# Nanobody design against hydroxymyristoyl-ACP dehydratase

Target, hydroxymyristoyl-ACP dehydratase from Desulfomicrobiaceae: MDLTITAASPSQVTARLSFSAHDPWVREHFPGSPLLPGSLVLAAVLHLAEHLAAQTWTVRRLRCHAPVPPGSYRLCVTQQQGGVRGMLVDGQDTPLVSAELVP

Starting nanobody, numbered sequentially along the chain: QVQLQESGGGLVQAGGSLRLSCAASGSISGILAVGWYRQAPGKLRELVAAIYSRGATEYADSVKGRFTISRDNAKNTVYLQMNSLKAEDTAVYYCNALLLRSGRINPYWGQGTQVTVSS

All structures and effects described here came from computation, and none was measured in an experiment.

1. P107V, in CDR3, was a poorer predicted binder than the starting design. The proline had rested against target W25, whereas the valine mutant could not be placed reliably on the target. With no dependable contacts to compare, the cause remained unclear, and the starting design stayed the incumbent.

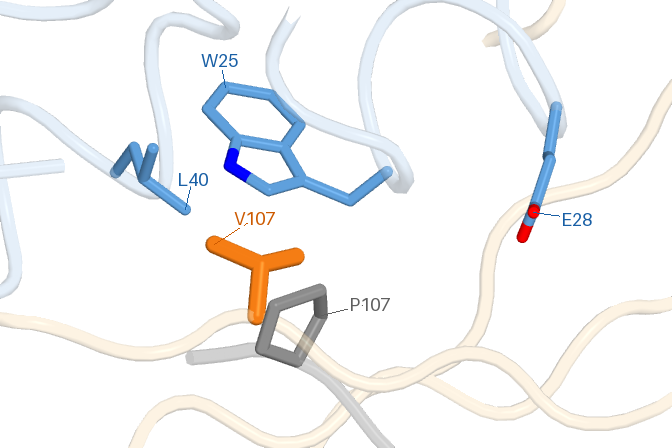
P107V near target W25, E28 and L40, with the old side chain in gray, the new one in orange and target residues in blue. In every panel, a dashed line is a polar contact in that particular model; the text counts only contacts that most of the models share.

2. A56T+N106D was expected to enhance affinity greatly and became the incumbent. In CDR2, A56 had touched only target L46. Threonine kept that contact, reached target W57 and hydrogen-bonded to its backbone. In CDR3, N106 had lacked a lasting contact, and aspartate merely grazed target M1. Binder R54 also gained a salt bridge to target E50, and binder I105 met target A44. This mutant alone could not divide the credit between the swaps.

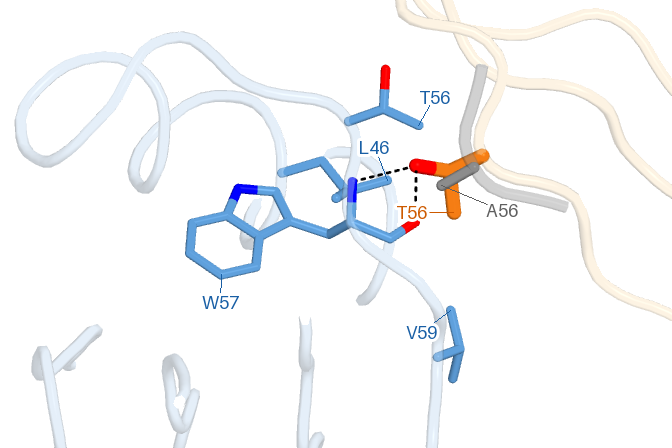
A56T with target L46, T56, W57 and V59.

3. R54Q, in CDR2, gave a much poorer predicted binder. Arginine had lain along target E50, A54 and Q55, forming the salt bridge to E50. Glutamine hydrogen-bonded to E50 and the backbone of target L46, and kept the main-chain bond to target T56. Neutral hydrogen bonds apparently could not replace a positive charge beside the acidic E50.

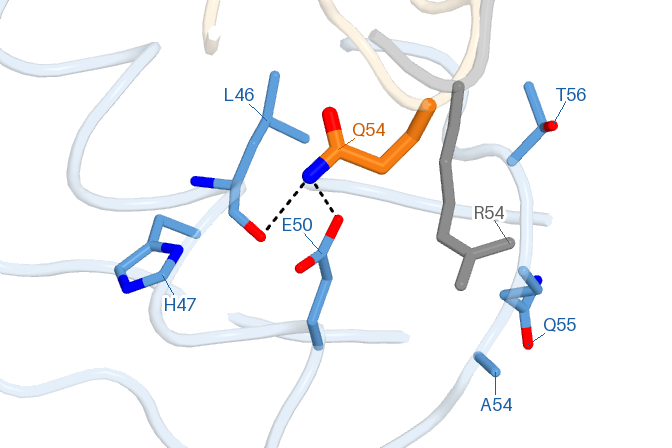
R54Q with target L46, H47, E50, A54, Q55 and T56.

4. L100Y, in CDR3, was a better predicted binder and was carried forward. Leucine had contacted only target H47. The longer tyrosine kept H47, reached target L3 and hydrogen-bonded to its backbone, while binder I105 also came against L3. The gain may have come from this closer association with the target's N-terminal strand.

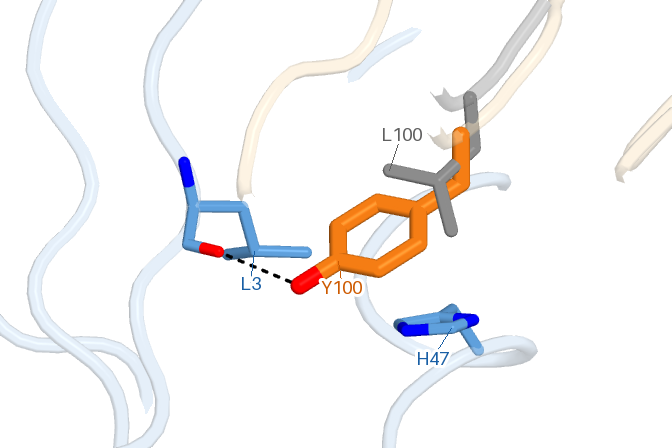
L100Y with target L3 and H47.

5. S53K+G103V left predicted affinity about the same, and the incumbent stood. In CDR2, S53 had no persistent contact in the incumbent, and lysine only brushed target E50. In CDR3, valine preserved the glycine's main-chain hydrogen bond to target L3, although binder I105 lost touch with L3. Neither new side chain found a substantial partner.

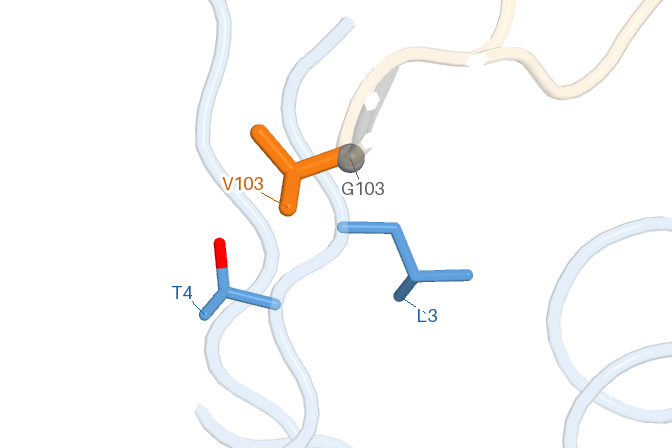
G103V with target L3 and T4.

6. E58L, in CDR2, was expected to enhance affinity and became the incumbent. Glutamate had lain against target L42, while leucine contacted target S39, L42 and L62. A nonpolar side chain probably suited this leucine-rich patch better than a carboxylate, which is costly to remove from water. Binder L44, L47 and I105 gained contacts with target F30, S39 and L40, respectively. Meanwhile, binder L32 left target H47, and binder Y100 lost its hydrogen bond to target L3.

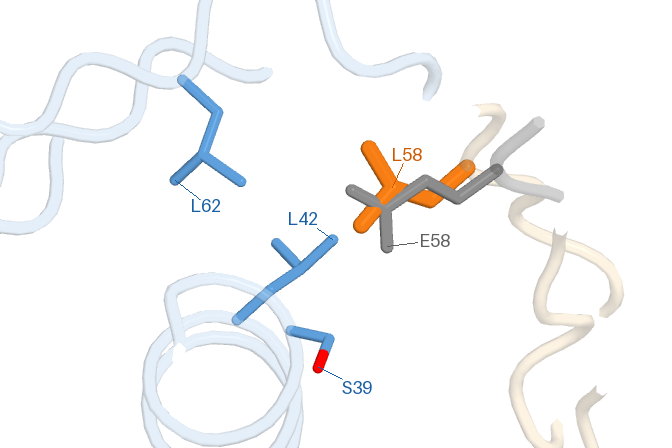
E58L with target S39, L42 and L62.

7. With L98F, in CDR3, predicted binding hardly changed. Leucine had touched target W25 and L40, and phenylalanine kept L40 but exchanged W25 for target S39. In the framework, binder W109 gained a hydrogen bond to target H29, while binder Y37 lost target W25. The larger ring seemed to redistribute contacts without a net benefit, so leucine stayed.

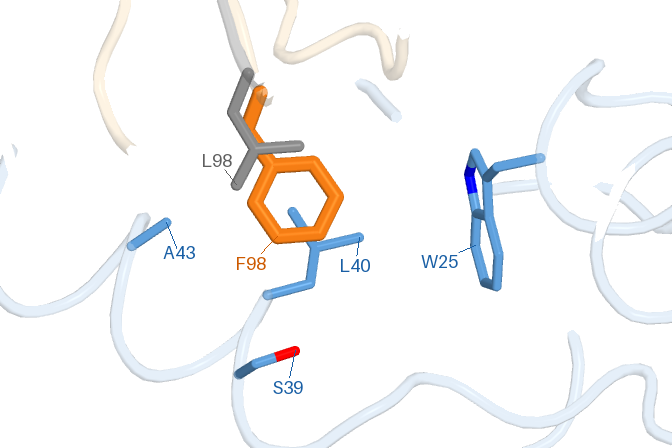
L98F with target W25, S39, L40 and A43.

8. P107D was about as good a predicted binder as the incumbent and was not adopted. Proline had by now been lying against target P24 and W25, and aspartate retained only W25. Binder L44 lost target F30 and P31, but binder R45 hydrogen-bonded to target H29 and Y100 regained its bond to target L3. Proline was therefore dispensable in this background, and the earlier valine result could not simply be attributed to losing the ring.

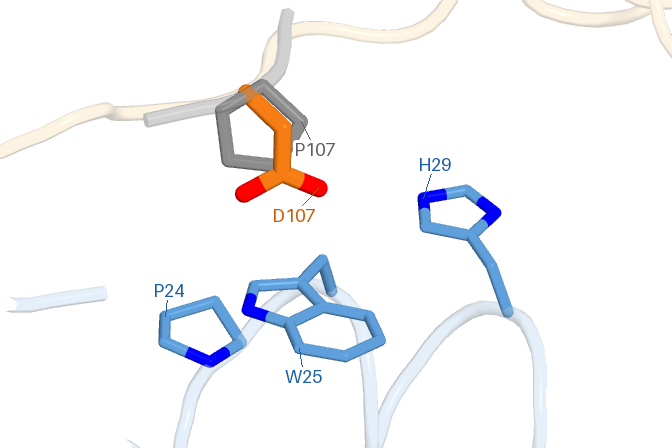
P107D with target P24, W25 and H29.

9. G103V, this time alone, had no appreciable effect on predicted affinity. Both glycine and valine hydrogen-bonded to target L3 through the main chain, an interaction that needs no particular side chain. Nearby, binder R104 no longer lay against target D2, and binder D106 approached the like-charged target D23. Glycine was retained.

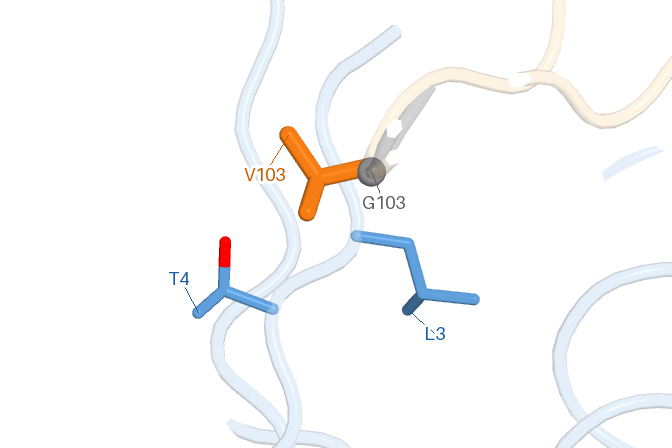
G103V with target L3 and T4.

10. I105K, in CDR3, was expected to reduce affinity sharply. Isoleucine had formed a main-chain hydrogen bond with target M1 and nestled against target M1, L40 and A44. Lysine held none of these contacts, and binder Y37 also lost its hydrogen bond to target S39. The likely explanation was that this hydrophobic site could not accommodate a charge, so the backbone pairing was lost along with the packing.

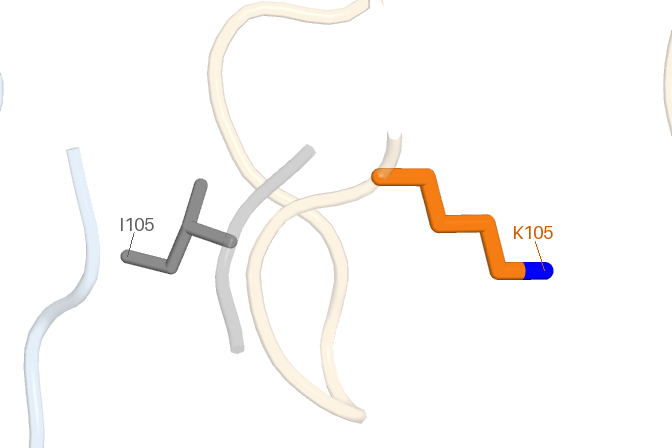
I105K, with the old binder superimposed on the new pose and no target residue near enough to be drawn.

11. R54K made little difference to predicted binding, and arginine stayed. Lysine still lay against target E50 and kept the main-chain bond to target T56, but lacked the salt bridge and the contacts with target A54 and Q55. Set beside the glutamine result, this suggested that a positive charge near E50 mattered more than the exact geometry of arginine.

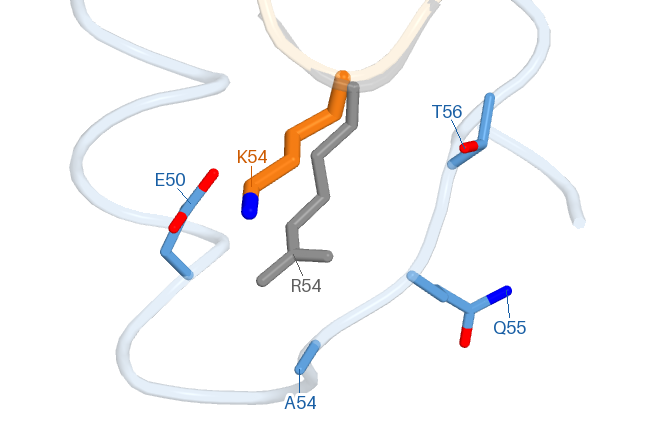
R54K with target E50, A54, Q55 and T56.

12. Y52M, in CDR2, was a poorer predicted binder. Like tyrosine, methionine covered target L42, A43 and L46, but it could not make the hydrogen bond to the backbone of target S39. Framework contacts shifted too, with binder Y37 losing target W25 and L44 losing target F30 and P31. Hydrophobic contact alone seemed insufficient here, and the hydroxyl, the rigid ring or both probably contributed.

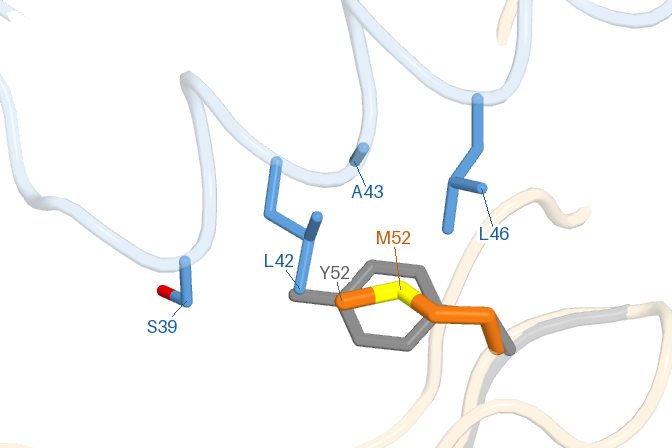
Y52M with target S39, L42, A43 and L46.

13. Y52D+D106W was expected to reduce affinity severely. Y52 had packed against the target helix and bonded to target S39, whereas D106 had only skimmed target M1. The mutant yielded no trustworthy binding arrangement. A short, charged side chain facing target L42, A43 and L46 was a plausible cause, but the effect of the tryptophan could not be separated from it.

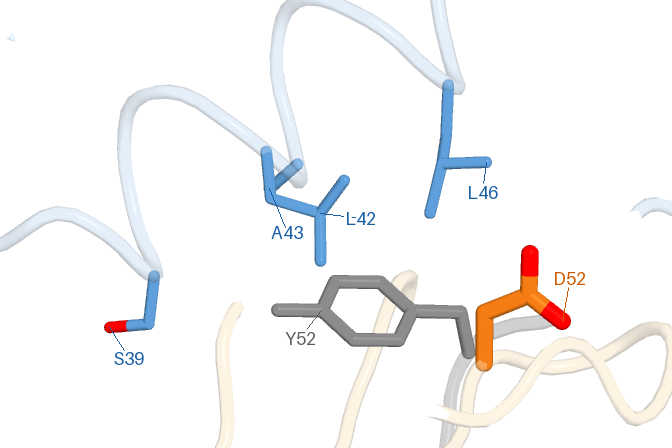
Y52D with target S39, L42, A43 and L46.

14. T56H+Y100L produced a far poorer predicted binder. Histidine kept the threonine's contacts with target L46 and W57, including the hydrogen bond to the W57 backbone, and added target T56 and T58. Leucine touched target H47, as tyrosine had. Binder R54, however, lost its contacts with target A54 and Q55. The bulkier histidine may have disturbed CDR2, though neither the contacts nor this pair of swaps settled the cause.

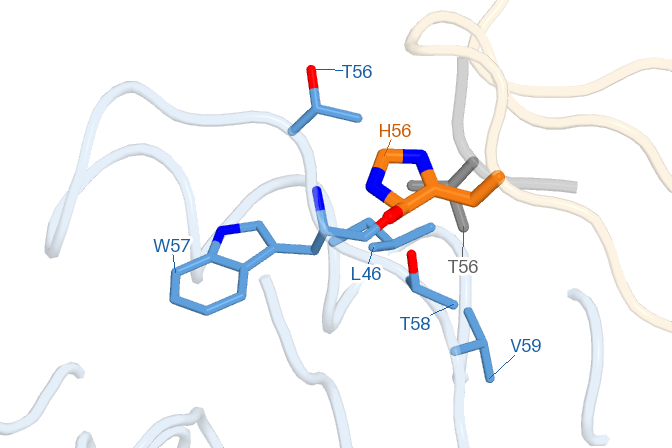
T56H with target L46, T56, W57, T58 and V59.

15. D106N, which restored the starting residue, left predicted affinity essentially unchanged and was not kept. Aspartate and asparagine both made only glancing contact with target M1. The charge thus appeared unimportant, which pointed to A56T as the main source of the gain in mutant 2, although the background had changed since then.

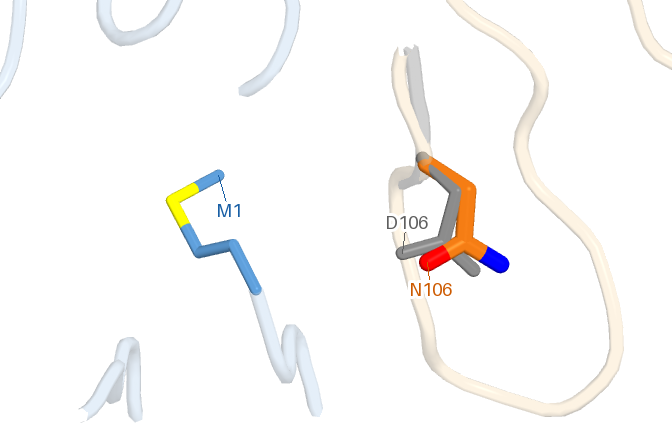
D106N with target M1.

16. R54N+Y100F was a poorer predicted binder than the incumbent. Asparagine hydrogen-bonded to the backbone of target Q55 and kept the main-chain bond to target T56, but lost all of the arginine's contact with target E50. Phenylalanine kept target H47 and also touched target L3. Loss of the positive charge was the likelier cause given the other swaps at position 54, but neither change was tested alone.

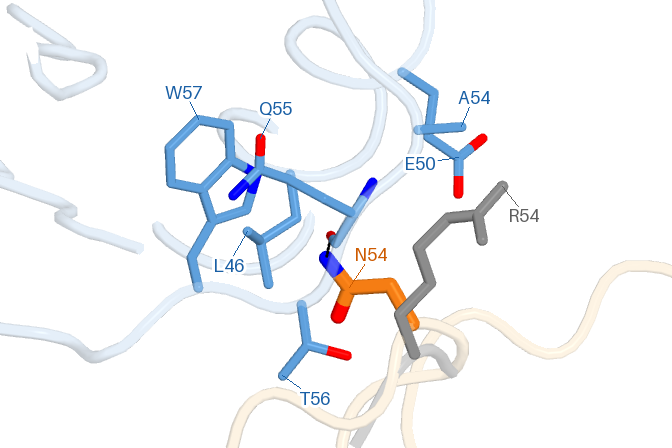
R54N with target L46, E50, A54, Q55, T56 and W57.

17. T56I was expected to reduce affinity. Isoleucine still contacted target L46 and W57 but had no hydroxyl to bond to the W57 backbone. Binder R54 also lost its main-chain bond to target T56, and binder L58 lost target L42. Threonine probably helped hold CDR2 along this stretch of target backbone. Since histidine had kept the W57 bond in a much poorer mutant, compact size seemed to matter as well.

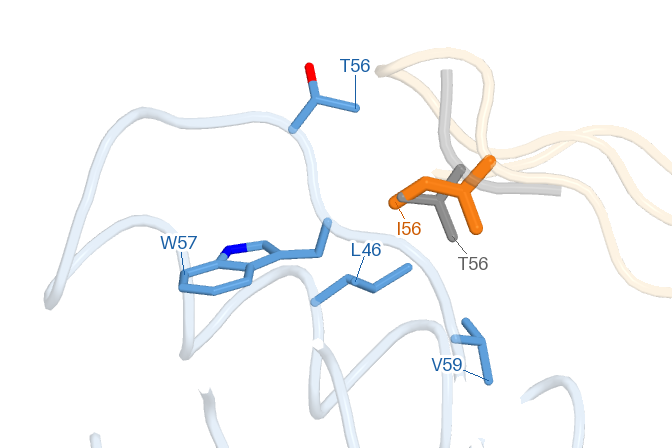
T56I with target L46, T56, W57 and V59.

18. For L98Y+D106V, predicted binding was level with the incumbent, which was retained. Tyrosine kept the leucine's contact with target L40 and hydrogen-bonded to target S39, while valine lost the aspartate's marginal contact with target M1. Position 98 gave up target W25, as did binder Y37 and N96. Much as with phenylalanine, the gains at S39 may have been offset by losses at W25.

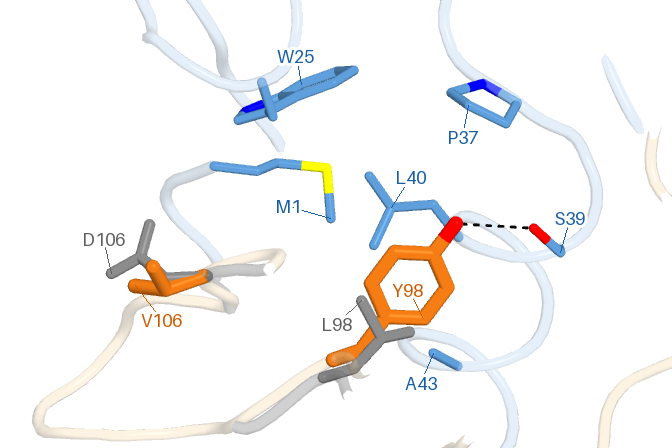
L98Y+D106V with target M1, W25, P37, S39, L40 and A43.

19. Y100L on its own neither enhanced nor reduced expected affinity to any notable degree, and tyrosine stayed. Both residues contacted only target H47. The tyrosine's earlier advantage may have faded when its contact with target L3 was lost after E58L. The result also implicated T56H as the main source of the large drop in mutant 14.

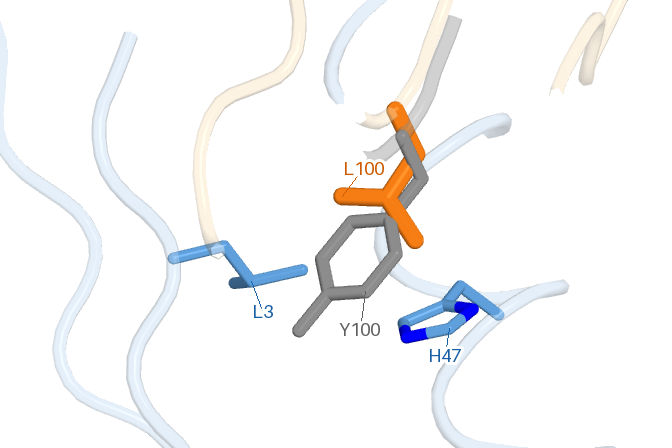
Y100L with target L3 and H47.

The best design overall was mutant 6, carrying A56T+E58L+L100Y+N106D. It was a far better predicted binder than the starting design, and its interface was modelled with confidence.

Final sequence: QVQLQESGGGLVQAGGSLRLSCAASGSISGILAVGWYRQAPGKLRELVAAIYSRGTTLYADSVKGRFTISRDNAKNTVYLQMNSLKAEDTAVYYCNALLYRSGRIDPYWGQGTQVTVSS

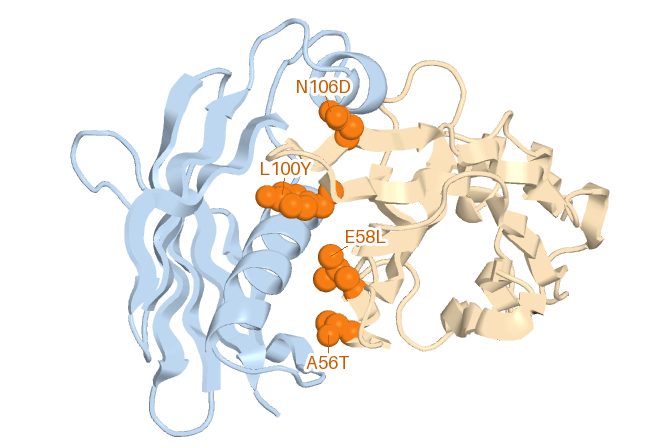
The final complex, with the target in pale blue, the binder in pale orange and the side chains that differ from the start as orange spheres.

The predictions favored a CDR2 that combined hydrophobic cover of the target's S39–E50 helix with well-placed polar groups. Binder position 52 did best with tyrosine, covering target L42, A43 and L46 and bonding to the S39 backbone. Position 54 called for arginine or lysine near target E50. Position 56 preferred the small, hydrogen-bonding threonine beside target W57, and position 58 preferred leucine to glutamate against target L42 and L62.

In CDR3, the models favored hydrophobic I105 against target M1, L40 and A44, with the main chain at binder positions 103 and 105 paired to the target's N-terminal strand. Binder R104 formed salt bridges with target D2 and D23, and framework Y37, L44, R45 and W109 met the target's W25–P31 region, but these residues were never swapped. Binder positions 98, 100, 103 and 106 allowed some variation, and position 107 accepted aspartate, though valine fared poorly in the starting design. The changes to avoid, by these predictions, were a charge like lysine's at 105, a neutral amide at 54, loss of the tyrosine at 52, and a bulky or purely nonpolar side chain at 56.